User: The target is a DUF1398 family protein from Flavobacterium muglaense.

Target sequence: MFTLEQIKQAYDKVKTETDFTIYINELIALGIKGYDSMVADGRVVYYSNTDYEVSTDKKYDLLAIAPTANKERFIEYLVMHEGGQSDYFTFCEQAAQCGIYKWRIDITEMTCTYITKDGDALIIEKIN

Starting minibinder: GASPEELAEILEILQEIASELRAEGYTQKEIIAIIKEVIAEYVAEYGEEALSEEDIEELIYGVNSMLSRLAIRLGGQNADYKDNQ

The predicted pose of the binder on its target:
């Protein structure tokens, strides 16, 4: 069973987007199939093909997730953040305001999917 | 101002510096502050005409963009939450 310590050891090697692929390969070797970044408190939950999961501690005080998703506004915030125009916590606040519950990195598909409280895949981005 | 080729070379160096600082545990805010100082030292050494204001904005954007994309992919593990706790 994989542990947060093993994940941290792989994480510590990531310097660039190229190193992210190396990180992903190490997670594959641990049996990890993906992970969810939870918008409400910043936890990251790593999952496998089994019932086993491991979660980080929360990173910030609870954010209220808007009950109704706002896709177009979220896209604006996402583009601004990916362009370096907002810090990470501000992006999390904006994601919460737009109804984003979590985003999922799927290692098999190499996608990042932004998911609402109802489980709807609002945006799917390919990781290159 | 710098040529597009010169800007790309400088950006690559700044991104390497940012990556090393990230690996040492610096937050994105701290890294950008240091990158701005590195840019200021470069301009002081090579003259005010070495980089235009637009060149400097582009370099800072390129470093910020790299760090921001990684933060999402990595779930914010080295993001700065100090002001929000």
């Amino acid at each position: 069973m994989f542990t947060l310590e093993q994940i941290k050891q792989a994480y510590d090697k990531v310097k660039t987007e190229t190193d992210f692929t190396i990180y992903i390969n190490e997670l594959i070797a641990l049996g990890i199939k993906g992970y969810d970044s939870m918008v409400a408190d910043g936890r990251v939950v790593y999952y496998s093909n089994t019932d086993y999961e491991v979660s980080t501690d929360k990173k910030y005080d609870l954010l209220a997730i808007a009950p109704t998703a706002n896709k177009e506004r979220f896209i604006e915030y996402l583009v601004m953040h990916e362009g370096g125009q907002s810090d990470y916590f501000t992006f999390c606040e904006q994601a919460a305001q737009c109804g984003i519950y979590k985003w999922r990195i799927d290692i098999t598909e190499m996608t990042c999917t932004y998911i609402t409280k109802d489980g709807d895949a609002l945006i799917i981005e390919k990781i290159n | 101002g710098a040529s597009p080729e010169e800007l790309a070379e400088i950006l690559e160096i700044l991104q390497e510096i940012a990556s090393e600082l990230r690996a040492e545990g610096y937050t994105q805010k701290e890294i950008i502050a240091i990158i701005k100082e590195v840019i200021a030292e470069y301009v002081a050494e090579y003259g005010e005409e070495a980089l235009s204001e637009e060149d400097i904005e582009e370099l800072i954007y390129g470093v910020n963009s790299m760090l921001s994309r990684l933060a999402i992919r990595l779930g914010g593990q080295n993001a700065d939450y100090k002001d929000n706790q």

Reply: All structures and outcomes here come from computational prediction, so real binding may differ.

User: What happens to the binder with Arg22Glu, Ile72Phe, Gly75Glu and Ala79Trp?

Reply: Arg22 hydrogen-bonds to target Val14, and Ile72 lies against target His81, Phe91 and Trp103. Gly75 grazes the target, while Ala79 meets its Tyr88. The predicted effect is strongly negative, with no reliable placement of the binder. Added bulk or the charge reversal could be responsible. The starting design remains the template.

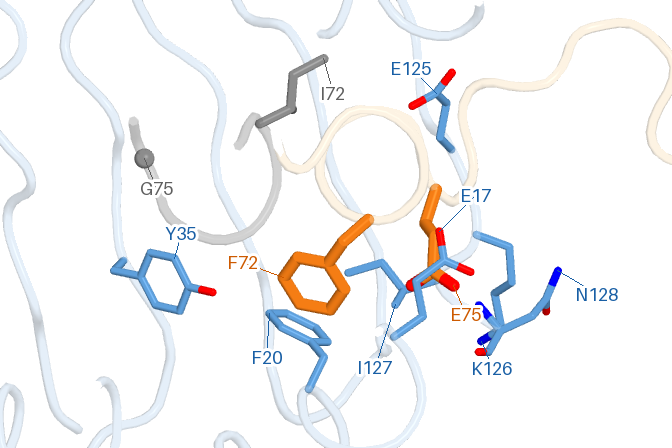
Ile72Phe and Gly75Glu overlaid on the earlier pose near target Phe20, Tyr35 and Glu125, with old side chains gray, new ones orange and target residues blue. The close-ups each come from a single predicted structure, whose polar contacts are dashed; some don't hold up in repeat predictions, and the text doesn't count them.

User: And Ser68Asn, Ile72Thr, Gly75Phe and Gln77Ile?

Reply: Ser68 hydrogen-bonds to target His81 and Gln77 to target Tyr46; Ile72 and Gly75 sit as before. This mutant is far less likely to bind, by the model, and its position is uncertain. Threonine may be too polar for the aromatic patch, or phenylalanine too large to replace glycine.

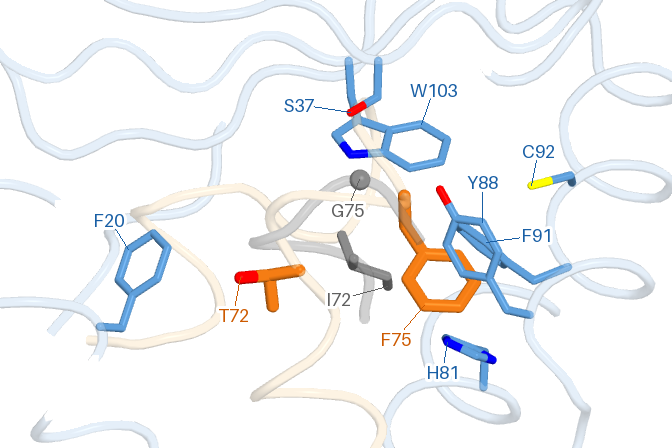
Ile72Thr and Gly75Phe overlaid on the earlier pose near target His81, Phe91 and Trp103.

User: What about Glu16Gln, Ser68Asn, Leu70Phe and Arg73Tyr?

Reply: Glu16 has no stable partner. In helix 3, Ser68 contacts target His81, Leu70 target Val14, and Arg73 target Phe20 and Tyr35. Predicted binding is essentially unchanged, so the template stays. Phe70 extends to target Phe20, while Tyr73 reaches target Ile105, Cys112 and Ile127 and hydrogen-bonds to Glu125. Lost helix 1 contacts with target Val14 and Lys15 may offset these gains.

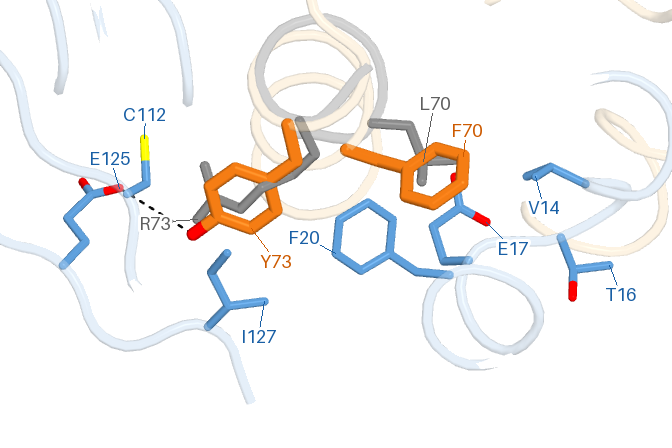
Arg73Tyr and Leu70Phe among target Val14, Phe20, Glu125 and Ile127.

User: How do Arg73Leu and Ala79Phe fare?

Reply: Arg73 rests on target Phe20, with a backbone hydrogen bond to Tyr35, and Ala79, in the loop after helix 3, touches only target Tyr88. The mutant is predicted to bind more tightly and becomes the template. Leu73 keeps the old contacts and adds target Ile127. Phe79 settles among target Leu4, Ile7, Lys8, Tyr11, Tyr46 and Thr56. Both probably bury more nonpolar surface, though their contributions cannot be separated.

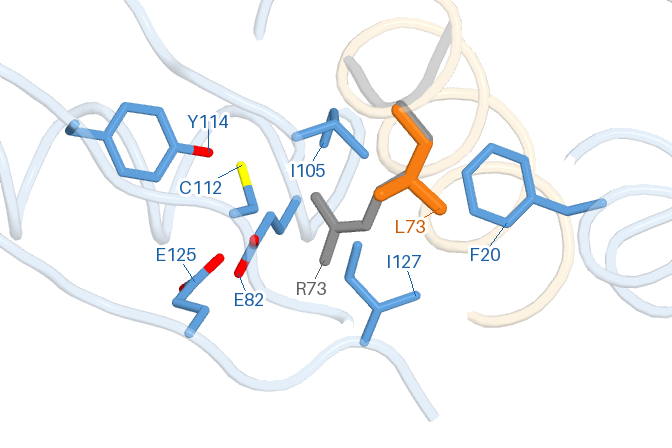
Arg73Leu beside target Phe20, Ile105 and Ile127.

User: What do Leu70Phe, Ala71Pro, Gln77Glu and Asn78Gly do?

Reply: In this template, Leu70 touches target Thr16 and Ala71 target Tyr88. Gln77 brushes target Tyr11, to which the Asn78 backbone hydrogen-bonds. The predicted effect is positive, and all four substitutions are carried forward. Phe70 covers target Val14 and Phe20, Pro71 and Glu77 lie against target Tyr88, and the Gly78 backbone bonds to target Tyr11 and Lys59. Proline may preorganize the chain while glycine lets the loop turn closely, but neither is tested alone.

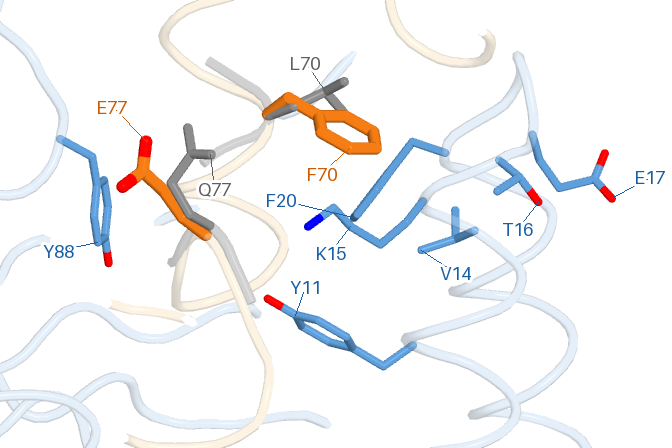
Leu70Phe and Gln77Glu near target Val14, Lys15, Phe20 and Tyr88.

User: What follows from Glu20Arg, Ala23Lys, Leu74Met and Glu77Phe?

Reply: Glu20 and Ala23 touch target Thr18 and Thr16, respectively. Leu74 nestles among target Tyr11, Val14, Phe20 and Tyr23, and Glu77 contacts target Lys15 and Tyr88. The result is a much poorer predicted binder. Met74 keeps the same neighbors, but Phe77 lacks the backbone bond to target Lys15, and binder Arg69 loses its salt bridge to target Glu125. The harm may be spread across several sites.

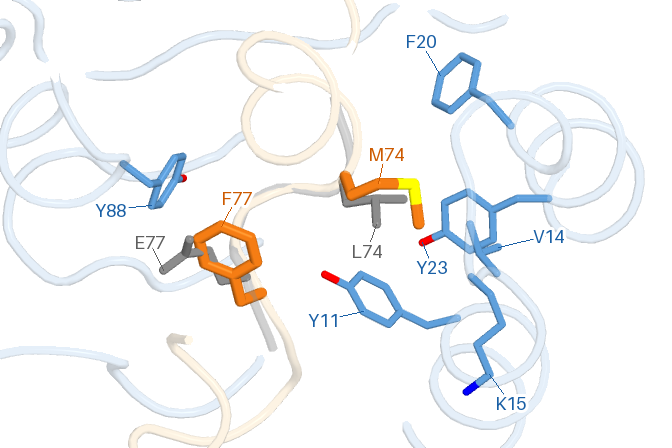
Leu74Met and Glu77Phe with target Tyr11, Phe20, Tyr23 and Tyr88.

User: And Glu20Gln, Tyr61Phe, Phe70Leu and Tyr81His?

Reply: Glu20 meets target Thr18, Tyr61 target Glu82 and Gly83, and Phe70 target Val14 and Phe20. Tyr81 lies along the target's Lys58 to Asp61 loop, hydrogen-bonding to Asp61. Binding is predicted to be much weaker. Gln20 and Phe61 disengage, while Leu70 keeps its partners. His81 retains only target Lys58 and Lys59, suggesting it is too short to span that loop, though the other substitutions may contribute.

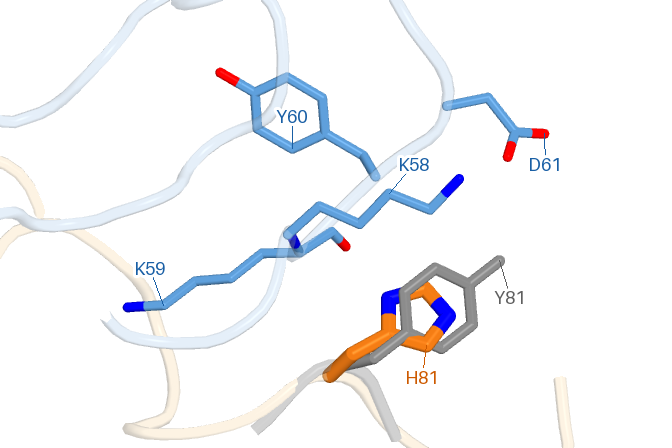
Tyr81His beside target Lys58, Lys59, Tyr60 and Asp61.

User: What about Leu74Met, Gly78Phe, Phe79Ala and Asp80Ser?

Reply: Leu74 and Phe79 occupy their nonpolar pockets, Gly78 bonds to target Tyr11 and Lys59, and Asp80 skims target Lys8. By the model, this mutant is much less likely to bind. Met74 stays in place, but Phe78 trades the backbone bonds for packing on target Tyr11 and Val14, and Ala79 touches only target Tyr88. Losing the loop's anchoring is a plausible cause.

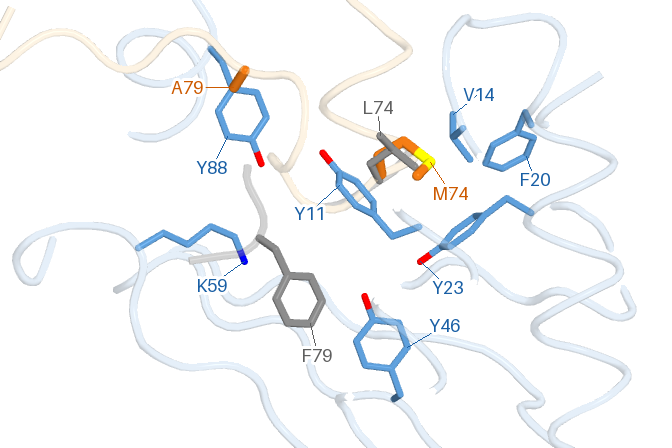
Leu74Met and Phe79Ala near target Tyr11, Phe20, Tyr46 and Tyr88.

User: How about Leu74Phe with Gly78Asp?

Reply: Both original residues contact target Tyr11, Leu74 by packing and Gly78 through its backbone. The pair has a large negative predicted effect. Phe74 keeps leucine's neighbors, whereas Asp78 hardly reaches target Tyr11 and loses the backbone bonds, as Phe78 does. The turn may need glycine, although crowding by the new ring is also possible.

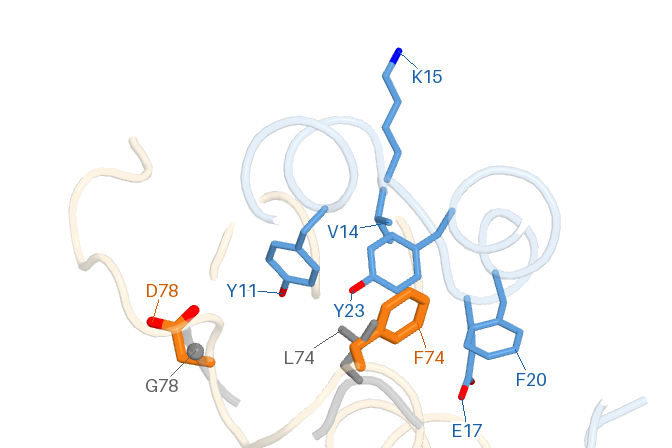
Leu74Phe and Gly78Asp near target Tyr11, Val14, Phe20 and Tyr23.

User: What comes of Gln28Glu and Arg69Pro?

Reply: Gln28, in helix 2, just grazes target Gly84. Arg69 rests on target Glu82, forms a salt bridge with Glu125 and bonds to the Lys126 backbone. This is a far poorer predicted binder, with no dependable pose. Proline is the likelier cause, since it removes the positive charge and can disrupt helix 3.

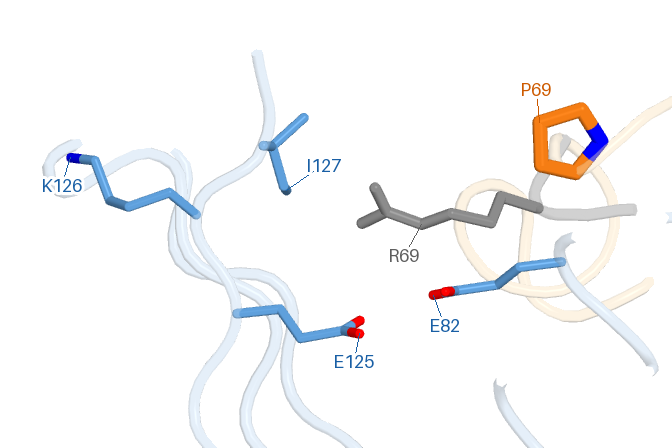
Arg69Pro near target Glu82, Glu125 and Lys126.

User: And Ser68Asn with Phe79Ala?

Reply: Ser68 contacts target His81 and Glu82, while Phe79 fills the pocket by target Leu4, Ile7 and Tyr11. The mutant is predicted to bind far more weakly. Asn68 still hydrogen-bonds to the target backbone, but Ala79 leaves the pocket for target Tyr88. Because Asn68 also appears in the earlier neutral mutant, the missing ring probably accounts for most of the loss.

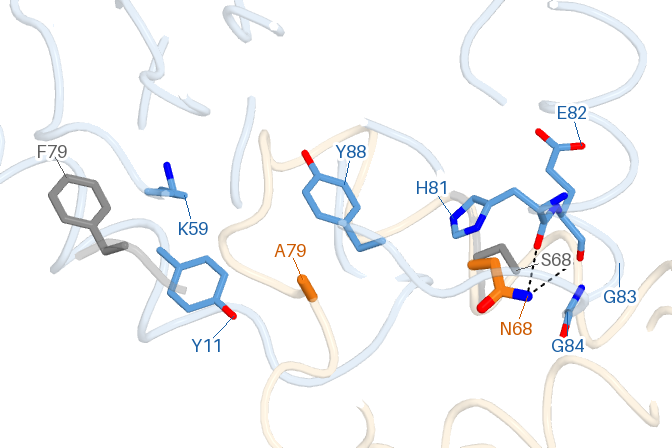
Ser68Asn and Phe79Ala with target Tyr11, His81, Glu82 and Tyr88.

User: What do Ser19Asn, Glu20Gly, Gly76Asp and Phe79Met do?

Reply: Ser19 and Glu20 touch target Thr18, the Gly76 backbone bonds to target Tyr11 and Tyr88, and Phe79 sits in its pocket. The predicted effect is strongly negative. The binder shifts, and Asp76 gains a salt bridge to target Lys59 but loses glycine's bonds. Met79 finds no lasting contact, so a flexible nonpolar chain seems a poor stand-in for the ring.

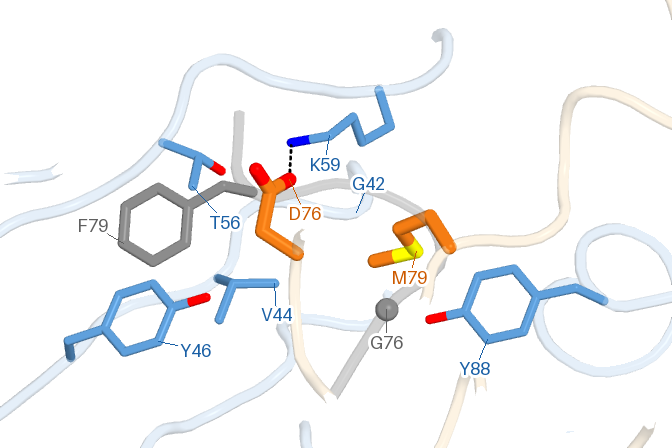
Phe79Met and Gly76Asp near target Val44, Tyr46 and Lys59, with the old binder overlaid on the new pose.

User: What about Arg22Met, Ala23Val, Ser68Thr and Glu77Val?

Reply: Arg22 bonds to the backbone of target Lys15 and Glu17, and Ala23 touches target Thr16. Ser68 and Glu77 bond to target His81 and Lys15, respectively. Binding becomes much less likely, by the model. Met22 and Val23 lose contact, while Thr68 and Val77 still pack but make no hydrogen bonds. Removing those polar links together probably loosens the interface.

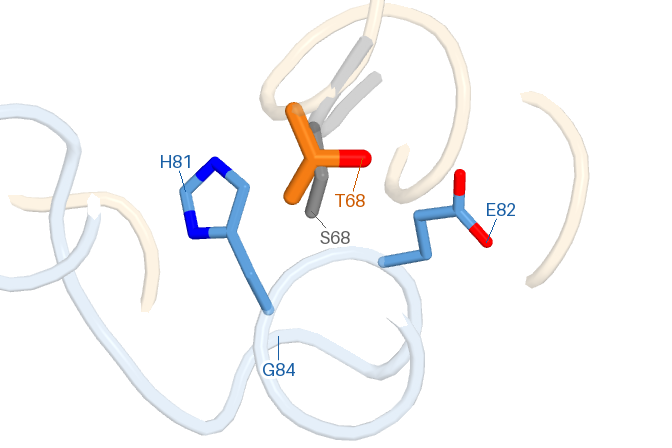
Ser68Thr beside target His81, Glu82 and Gly84.

User: How do Glu20Asp and Arg22Glu compare?

Reply: Both sit in helix 1, where Glu20 touches target Thr18 and Arg22 bonds to the target backbone nearby. The mutant is a poorer predicted binder. Asp20 loses contact, and Glu22 merely rests on target Thr18. Glutamate cannot donate hydrogen bonds to backbone carbonyls as arginine can, and target Glu17 may repel it.

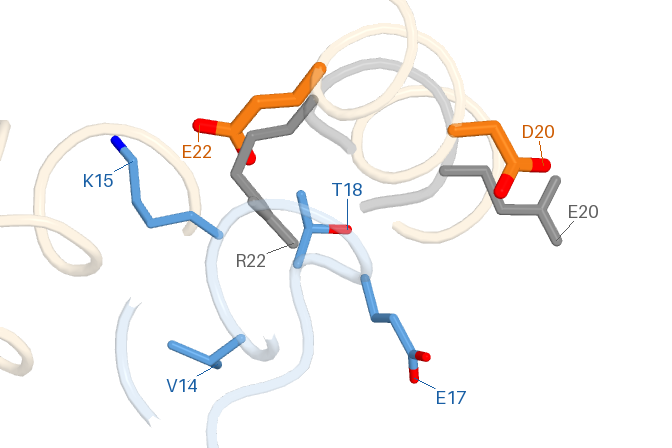
Arg22Glu and Glu20Asp near target Lys15, Glu17 and Thr18.

User: And Ser65Lys, Ser68Met, Leu73Ala and Asn84Thr?

Reply: The serines bond to target Glu82 and His81, Leu73 lies on target Phe20 and Ile127, and Asn84 touches target Lys59. Predicted binding is far weaker, and the binder cannot be placed with confidence. Long side chains may crowd the closely fitting helix, while alanine would give up nonpolar packing.

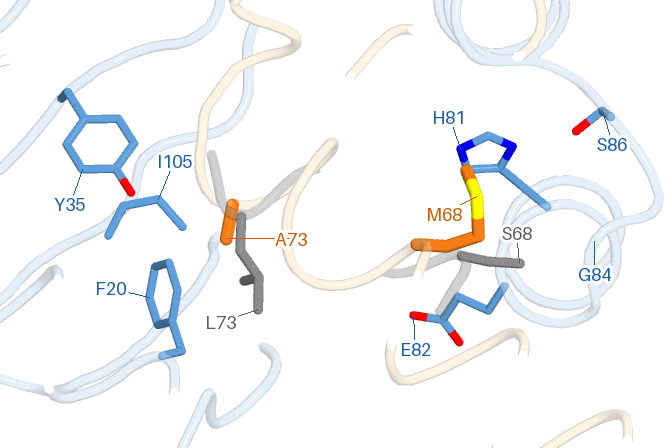
Leu73Ala and Ser68Met near target Phe20, Tyr35, His81 and Glu82.

User: What happens with Gly75Pro and Glu77Asp?

Reply: Gly75 makes a backbone bond to target Lys59, and Glu77 contacts target Lys15 and Tyr88. The predicted effect is sharply negative, with no trustworthy pose. Mutants carrying Glu75 or Phe75 fare the same, which suggests this position needs glycine's small size or backbone freedom, though it is never changed alone.

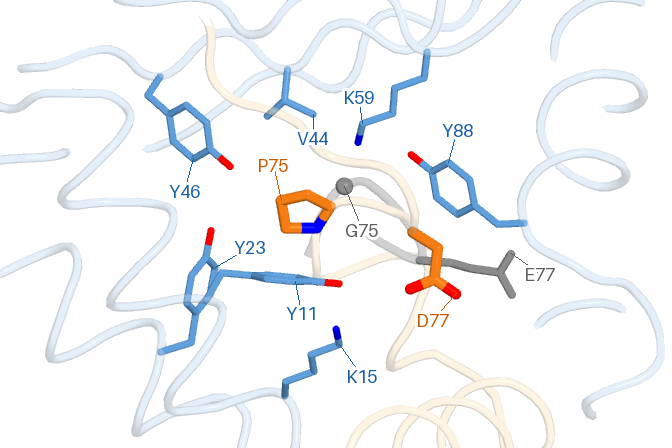
Gly75Pro and Glu77Asp near target Tyr11, Lys59 and Tyr88.

User: What about Ala23Gly and Tyr61Phe?

Reply: Ala23 touches target Thr16, and Tyr61 rests on target Glu82 and Gly83. The predicted effect is about neutral, and the template is kept. Gly23 makes only glancing contact, while Phe61 packs as tyrosine does. The hydroxyl thus looks dispensable, and the earlier loss with Tyr61Phe probably comes from its companion substitutions.

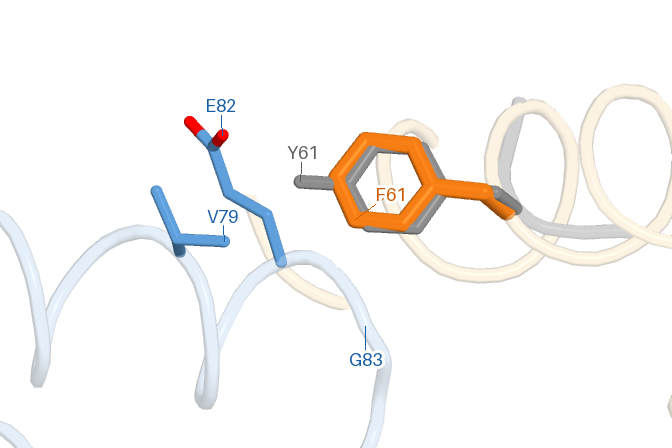
Tyr61Phe beside target Val79, Glu82 and Gly83.

User: And Arg22His, Tyr61Phe, Ser65Pro and Leu74Ile?

Reply: Arg22 bonds to target Lys15 and Glu17, Tyr61 and Ser65 contact target Glu82, and Leu74 fills the pocket by target Phe20 and Tyr23. This mutant is predicted to bind much more weakly, and its placement is unreliable. Since Phe61 can be tolerated, likelier causes are proline inside helix 3, the lost arginine or isoleucine's different branching.

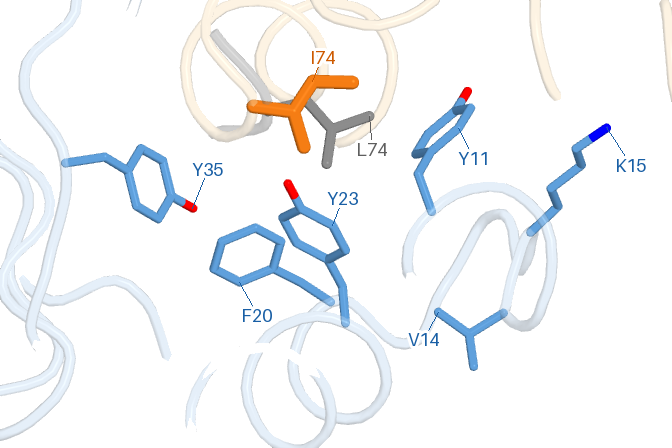
Leu74Ile among target Tyr11, Val14, Phe20 and Tyr23.

User: Which design is best overall?

Reply: The template carrying Leu70Phe, Ala71Pro, Arg73Leu, Gln77Glu, Asn78Gly and Ala79Phe is a far better predicted binder than the start, with a confidently modelled interface.

Its sequence is: GASPEELAEILEILQEIASELRAEGYTQKEIIAIIKEVIAEYVAEYGEEALSEEDIEELIYGVNSMLSRFPILLGGEGFDYKDNQ

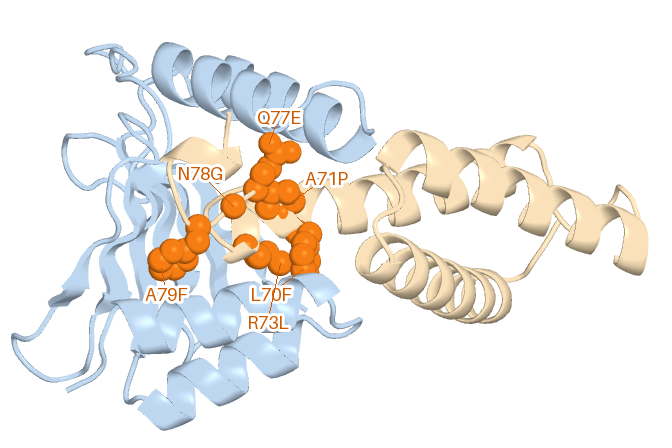
The final complex, with the target pale blue, the binder pale orange and side chains that differ from the start as orange spheres.

User: What does this target want from a binder?

Reply: The predictions favor a nonpolar end to helix 3, followed by a glycine-rich loop and an aromatic anchor. Binder Phe70, Leu73 and Leu74 surround target Phe20, while Pro71 and Ile72 meet the aromatic patch around target Tyr88. Glycines 75, 76 and 78 hydrogen-bond through the backbone, and Phe79, the best-supported anchor, fills the pocket by target Leu4, Ile7 and Tyr11.

Around this core, the model favors arginines at binder positions 22 and 69 for the target backbone and Glu125, small polar residues at 65 and 68, and tyrosine at 81 for target Asp61. It disfavors replacing the loop glycines, Leu74 or Phe79, an acidic residue at 22, and proline at 65 or 69. Because the substitutions all come in groups, these preferences remain inferences.